# An antibody interface on the carrier domain of malformin synthetase

The surface that the antibody covers on the carrier domain of malformin synthetase mlfA, from Aspergillus homomorphus, is built from helices and neighbouring loops. The helices present aromatic and aliphatic side chains among a few polar ones, while the loops contribute aspartates, serine and glycines. The binder is an antibody Fv, and each chain is numbered sequentially as shown. All structures, and all judgements of whether a mutation strengthens, weakens or preserves binding, are computed rather than measured.

Target sequence: MPSTAAERKMQELVATVLGRGVSEIGMDDSFFYLGGDSVQAMRLVAEGRHQGLALSLRAIFDAPRLGDLAYRTTNLV

Starting Fv: VH: QVELVQSGAEVKKPGESLKISCKGSGYGFNNYFVGWVRQAPGKGLEWMGIILLIESLTRYSPSFQGQVTISADKSISTAYLQWSSLKASDTAMYYCATGRGPSSRYDYWGQGTLVTVSS VL: DIALTQPASVSGSPGQSITISCTGTSSDVRVWNFVSWYQQHPGKAPKLMIYDVSKRPSGVSNRFSGSKSGNTASLTISGLQAEDEADYYCSSPGRDPTQAVFGGGTKLTVL

Here is the predicted structure of the unmutated complex.
Amino acid sequence: MPSTAAERKMQELVATVLGRGVSEIGMDDSFFYLGGDSVQAMRLVAEGRHQGLALSLRAIFDAPRLGDLAYRTTNLV
Amino acid sequence: QVELVQSGAEVKKPGESLKISCKGSGYGFNNYFVGWVRQAPGKGLEWMGIILLIESLTRYSPSFQGQVTISADKSISTAYLQWSSLKASDTAMYYCATGRGPSSRYDYWGQGTLVTVSS
Amino acid sequence: DIALTQPASVSGSPGQSITISCTGTSSDVRVWNFVSWYQQHPGKAPKLMIYDVSKRPSGVSNRFSGSKSGNTASLTISGLQAEDEADYYCSSPGRDPTQAVFGGGTKLTVL
């Protein structure tokens, strides 16, 4: 379960992109183990950037946990 | 519909370099993952690694890390598998395969490239 | 490392149902949501028959079905036909979802 504002934001973004209920998205989940594909990963990057997150395909590809992804993408320079 | 066409068969000697290709066609192909799969004569399938063409993002099997290079040229929708110094044990059929997910689902496969390495 | 174990061979007669098993070492239950099965005829590239445990790609006969229980996935072929004689491979994610592994393969003989 998300415990930070960044984690809740990531949860909502992923739920929207995958067409899932927000409660189905945990911070220990991987985007790809939730059934995400490359096209959906690109949508996640685009939507995250519209919301001011520093999201990239590399970050999604390398992230074992959504919680880790949330932490790394909220530290905008 | 995605089609994958691989480069032709190769006969090489140990120590030689080699780069084989896998050209894809079809709508949005650069957004696909391309995997490379080895099959030694009479043996099973071995996953070598994967590349996401649009960003050249790679992942290697631990067994093949440092043994080969996977690369791509997205301007011509082509993935590559490359050896700097071939060994006789590299003799195998090499397939490319593709799908939108990065793991075990490959919807489309190339015809294979037979690589024979012998002295 | 994740390993997938399949029987080396299975056989059946035309019209029978047969099952090929694929047992893995991973304790991560998420791995077992993404098992695929491939059919390979001699001299041909593999063909995807089942993905995500039990889903069939378009154009694959409903005689092919997949299931799982614990660390074991199964491919079942009902109404066995001569053209089903081939090698069959299971595949799953590897150490993480961006990697894959194949099982050792099973030769199906139709007697």

Each design adds a mutation to the current lead, the best design so far, and is compared with it. The starting Fv is the first lead.

## The heavy-chain loops and the light CDR3

The first design puts glutamine in place of heavy Pro102, which rests against target Phe32. Its predicted affinity is far lower than that of the current lead. The glutamine hydrogen-bonds to the backbone of target Phe32 and Gly36, but the proline's packing is gone, as is that of heavy Arg100 against target Asp37. The new bonds apparently cannot replace a rigid ring that shapes the loop and meets an aromatic side chain.

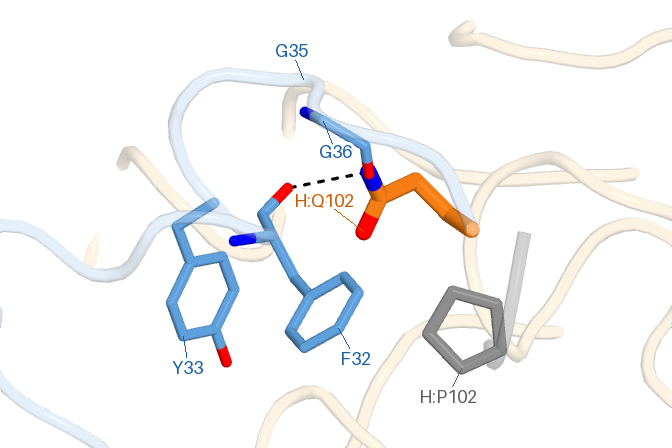
Glutamine (orange) in place of heavy Pro102 (gray), with target Phe32, Tyr33, Gly35 and Gly36 (blue) and the old binder laid onto the new pose. The close-ups each come from a single predicted structure, whose polar contacts are dashed; the text goes by what most predictions agree on, which may be fewer bonds.

Heavy Arg100 lies against target Asp37 and Val39, forms a salt bridge with the aspartate, and hydrogen-bonds through its backbone to target Ser38. The design with asparagine in its place is predicted to bind worse. Asparagine keeps contact with target Asp37 and the bond between backbones, but loses the other interactions, and heavy Pro102 leaves target Phe32. A short, neutral side chain probably lacks the reach and charge suited to this acidic spot.

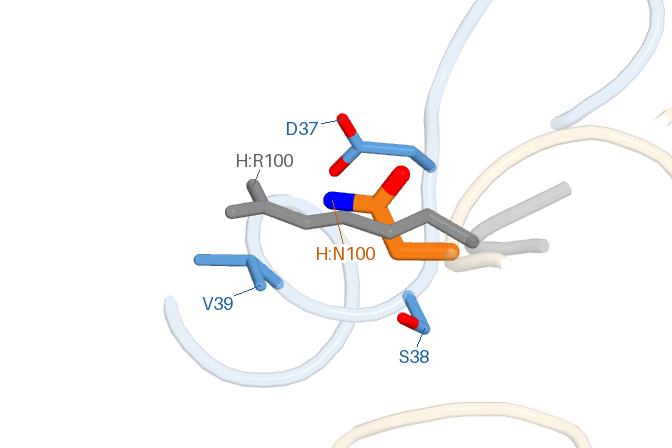
Asparagine in place of heavy Arg100, with target Asp37, Ser38 and Val39.

With isoleucine in place of heavy Thr58, which only grazes target Phe61, modelled binding is about as good as the current lead's. The isoleucine is equally peripheral, which may explain the indifference, and it is not kept.

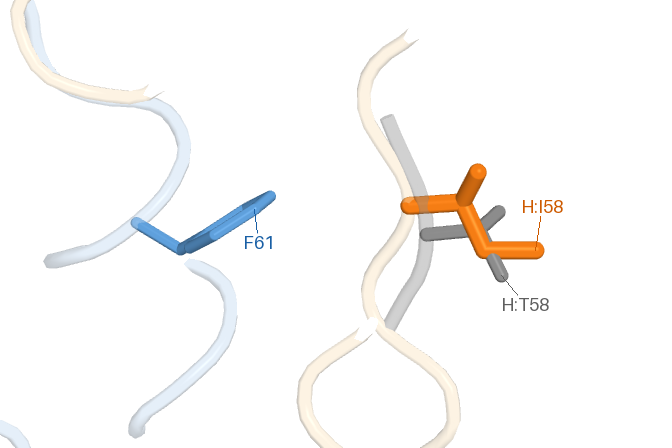
Isoleucine in place of heavy Thr58, with target Phe61.

Heavy Arg59 lies against target Phe61, hydrogen-bonds to its backbone and forms a salt bridge with target Asp62. For methionine in its place, the expectation is a large loss in affinity. No reliable pose emerges, so new contacts cannot be assigned. Methionine is long and flexible but has no guanidinium group, which suggests that the arginine's polar bonds help to position the antibody.

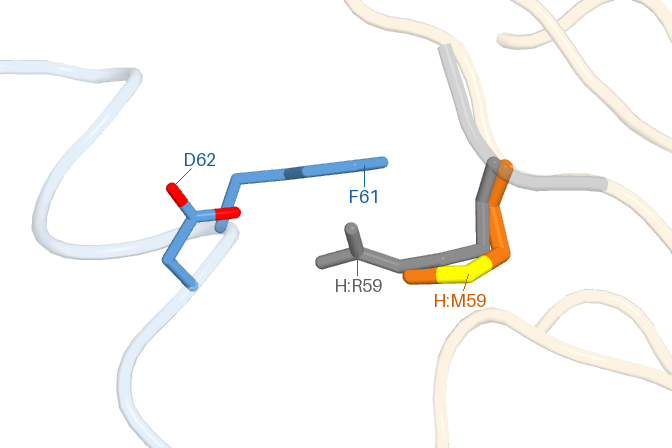
Methionine in place of heavy Arg59, with target Phe61 and Asp62.

Asparagine in place of light Asp96 removes a charge from a residue that scarcely reaches target Tyr33. The calculation suggests essentially unchanged binding, and the lead stays. Contact remains marginal, so the charge probably matters little, and light Pro97 loses its contact with target Phe32 without evident cost.

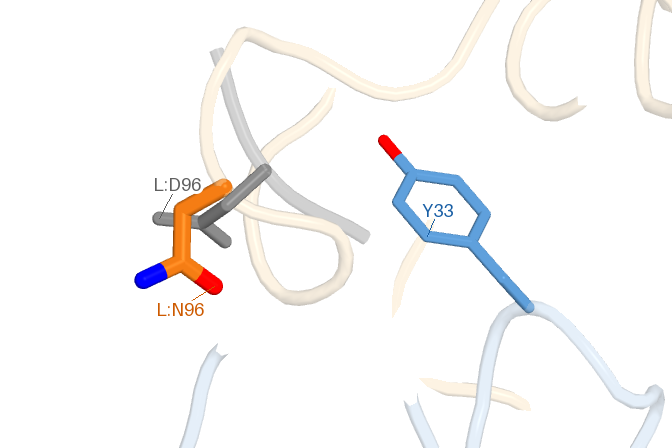
Asparagine in place of light Asp96, with target Tyr33.

Valine in place of light Pro93, which sits against target Tyr33, gives a predicted loss in affinity. Valine still meets the tyrosine, but heavy Pro102 no longer rests on target Phe32. The cost may therefore be indirect, with the light-chain proline helping to arrange loops from both chains around these aromatic rings.

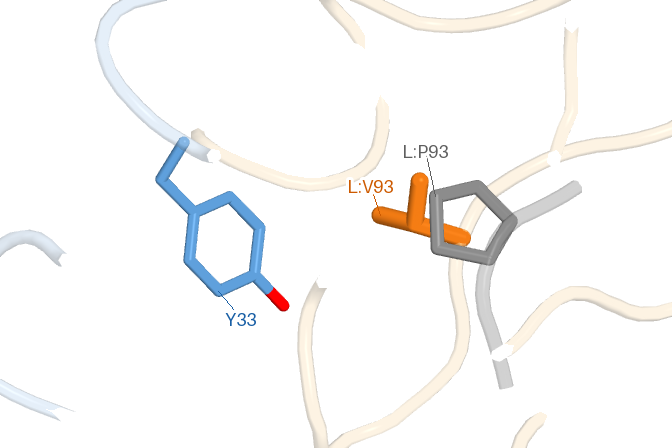
Valine in place of light Pro93, with target Tyr33.

Serine in place of heavy Arg59 puts a small polar side chain where arginine engages target Phe61 and Asp62. Computed affinity is far lower than the current lead's. The complex cannot be modelled with confidence. Serine can form hydrogen bonds, but presumably has neither the length nor the charge to reproduce the arginine's.

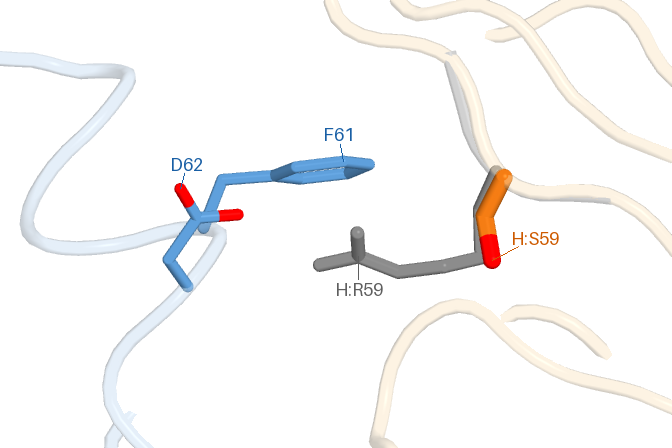
Serine in place of heavy Arg59, laid onto the earlier design's pose, with target Phe61 and Asp62.

## Around the target's tyrosine and its exposed leucine

Light Phe34 contacts target Tyr33 and Gly35. The design with leucine in its place is predicted to bind better and becomes the current lead, so subsequent designs carry light Leu34. Leucine keeps the tyrosine contact and gives up the glycine. A smaller hydrophobic group may fit more comfortably beside the ring, although the contacts alone do not explain the gain.

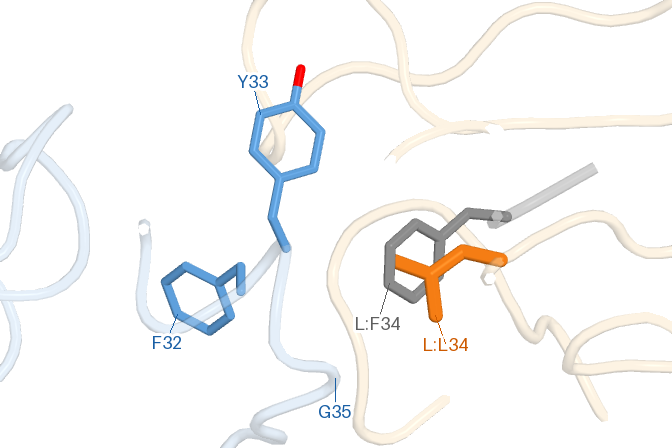
Leucine in place of light Phe34, with target Phe32, Tyr33 and Gly35.

With tyrosine in place of heavy Leu52, which makes only glancing contact with target Ser38 and Leu57, the target is predicted to be engaged far worse than by the current lead. The pose is too uncertain to interpret. One possibility is that the space, though loosely filled by leucine, cannot hold an aromatic ring.

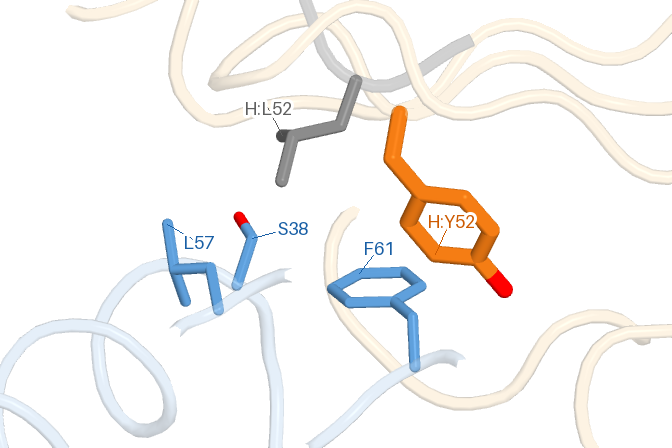
Tyrosine in place of heavy Leu52, with target Ser38, Leu57 and Phe61.

Tryptophan in place of heavy Glu55 exchanges an acid that leans on target Leu57 for a large aromatic group. The expected result is a large drop in affinity. Tryptophan touches the same leucine, so the contacts leave the drop unexplained. Its bulk or the missing charge may be responsible; a hydrophobic neighbour does not guarantee that a more hydrophobic residue will help.

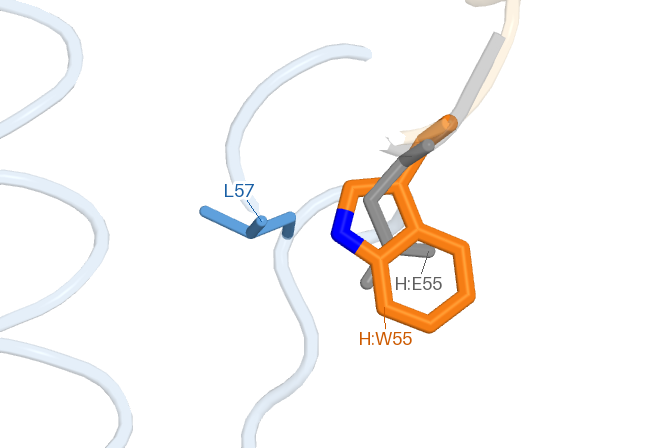
Tryptophan in place of heavy Glu55, with target Leu57.

Light Pro97 nestles against target Phe32 and Tyr33. Modelling threonine in its place suggests much poorer binding. Threonine retains only the phenylalanine contact, while heavy Arg100 loses its backbone hydrogen bonds to target Ser38 and heavy Pro102 parts from target Phe32. As at light position 93, the proline seems to support the fit well beyond its own contacts.

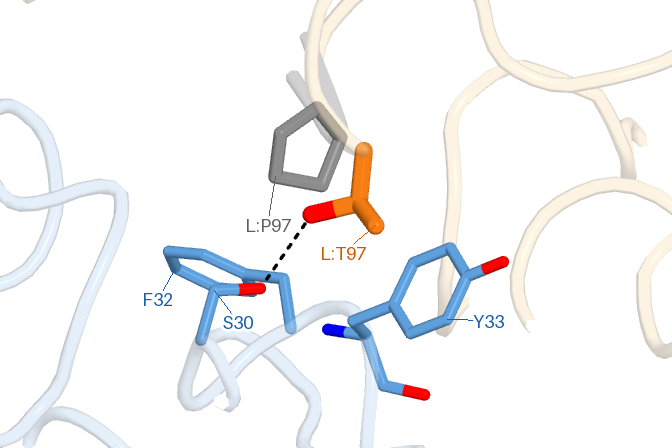
Threonine in place of light Pro97, with target Ser30, Phe32 and Tyr33.

Asparagine in place of light Arg95, whose backbone hydrogen-bonds to target Tyr33, brings no appreciable change in predicted affinity and is not carried forward. The bond persists, probably because a main-chain interaction asks little of the side chain.

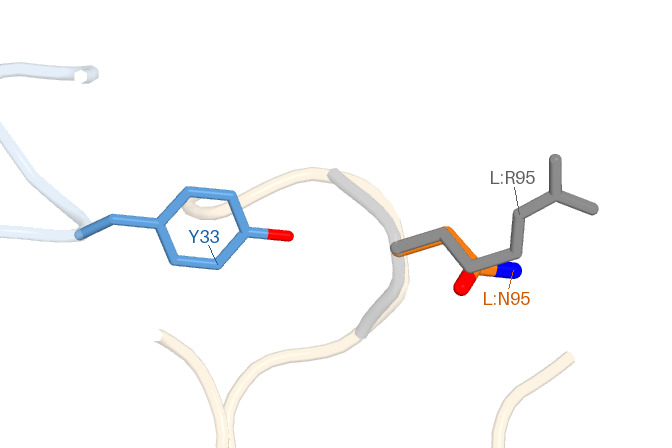
Asparagine in place of light Arg95, with target Tyr33.

## The heavy chain across the target's helices and glycine loop

Leucine in place of heavy Arg59 brings a branched hydrocarbon to the position that contacts target Phe61 and Asp62. Predicted affinity is far below the current lead's. As with methionine and serine, no dependable pose is found. Together these designs imply that neither hydrophobic packing nor a small polar group substitutes for arginine's combination of reach, charge and hydrogen bonding.

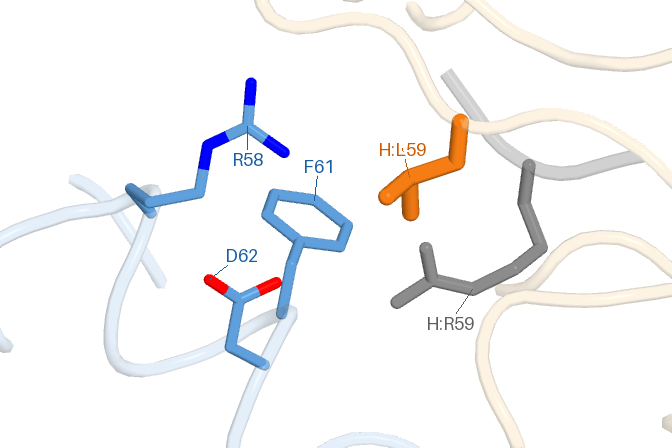
Leucine in place of heavy Arg59, with target Arg58, Phe61 and Asp62.

Heavy Asn31 touches target Met42 and hydrogen-bonds through its backbone to target Ser38. The design with leucine in its place is computed to bind about equally well, and the lead is unchanged. Both interactions survive, suggesting that the side-chain amide is dispensable.

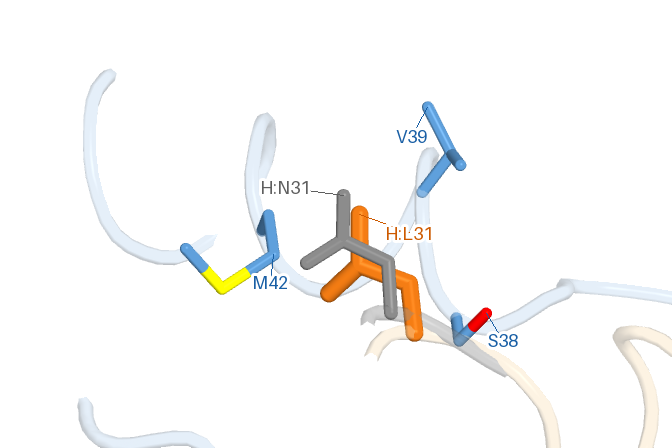
Leucine in place of heavy Asn31, with target Ser38, Val39 and Met42.

With arginine in place of heavy Gly101, which hardly contacts target Asp37, the target is predicted to be engaged better. This design becomes the current lead, carrying heavy Arg101 forward alongside light Leu34. The arginine lies against target Gly35 and Asp37 and hydrogen-bonds to the backbone of that glycine. It probably helps by covering loop surface that was largely unused. Its charge may also suit the nearby aspartate, although no salt bridge is modelled.

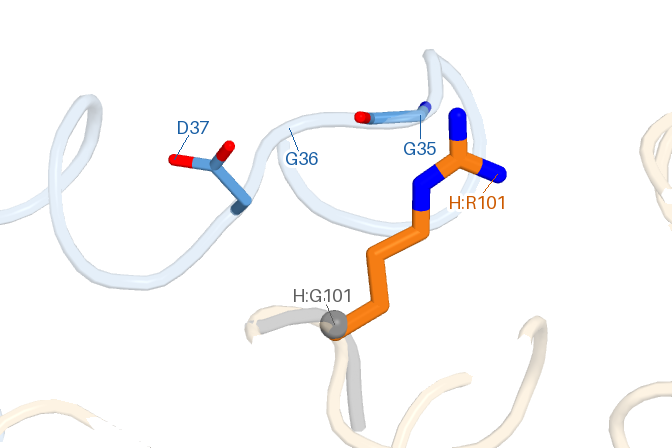
Arginine in place of heavy Gly101, with target Gly35, Gly36 and Asp37.

Aspartate in place of heavy Glu55 shortens the side chain that meets target Leu57 while keeping its charge. The prediction is a large loss in affinity. Aspartate leaves the leucine and only brushes target Arg58, and heavy Phe33 loses contact with target Phe32 and Ser38. Taken with the tryptophan design, this suggests that glutamate's particular length and shape matter, and that charge alone is insufficient.

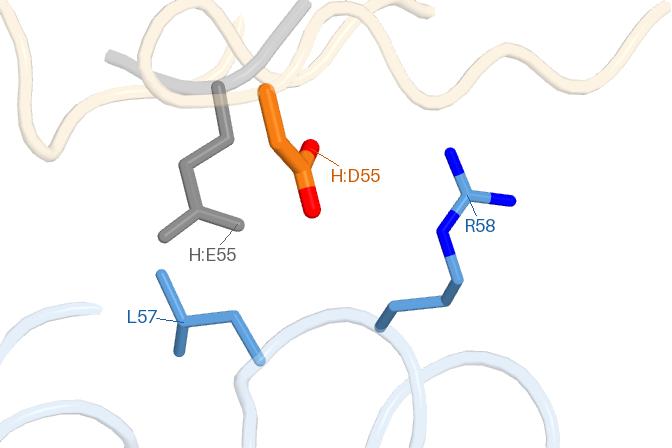
Aspartate in place of heavy Glu55, with target Leu57 and Arg58.

Heavy Leu57 fits against target Leu57, Arg58 and Phe61. The calculation for tyrosine in its place points to poorer binding. Tyrosine keeps the arginine and phenylalanine contacts but misses the target's leucine, and light Thr98 separates from target Phe32. The long, flat ring probably matches this patch less well than a compact, branched side chain.

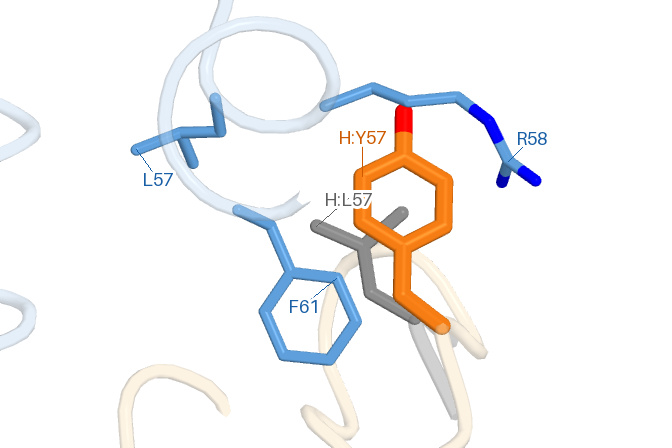
Tyrosine in place of heavy Leu57, with target Leu57, Arg58 and Phe61.

## The interface as a whole

The best design carries leucine in place of light Phe34 and arginine in place of heavy Gly101. It is predicted to bind better than the starting Fv, and its interface is modelled with confidence.

Final Fv: VH: QVELVQSGAEVKKPGESLKISCKGSGYGFNNYFVGWVRQAPGKGLEWMGIILLIESLTRYSPSFQGQVTISADKSISTAYLQWSSLKASDTAMYYCATGRRPSSRYDYWGQGTLVTVSS VL: DIALTQPASVSGSPGQSITISCTGTSSDVRVWNLVSWYQQHPGKAPKLMIYDVSKRPSGVSNRFSGSKSGNTASLTISGLQAEDEADYYCSSPGRDPTQAVFGGGTKLTVL

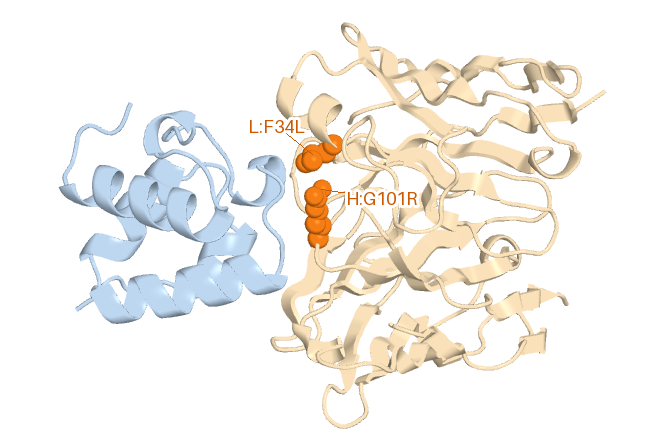
The final complex, with the target pale blue, the binder pale orange, and the changed side chains, light Leu34 and heavy Arg101, as orange spheres.

At target Phe61 and Asp62, the predictions favor arginine at heavy position 59, where it combines packing, a hydrogen bond and a salt bridge. Around target Leu57, they favor glutamate at heavy position 55 and leucines at heavy positions 52 and 57. Along target Gly35 to Val39, they favor long, basic side chains at heavy positions 100 and 101. Heavy Arg100 no longer forms its salt bridge in the final model, so reach and hydrogen bonding may count as much as charge there. Target Phe32 and Tyr33 appear best served by compact nonpolar partners: prolines at heavy position 102 and light positions 93 and 97, and leucine at light position 34.

Heavy positions 31 and 58 and light positions 95 and 96 tolerate the mutations tried, with no predicted gain. The predictions argue against replacing heavy Arg59, heavy Arg100 or the interface prolines, shortening heavy Glu55, or placing large aromatic groups at heavy positions 52, 55 and 57. They favor keeping these residues while trimming the side chain beside the target's tyrosine and extending one toward its exposed glycine loop.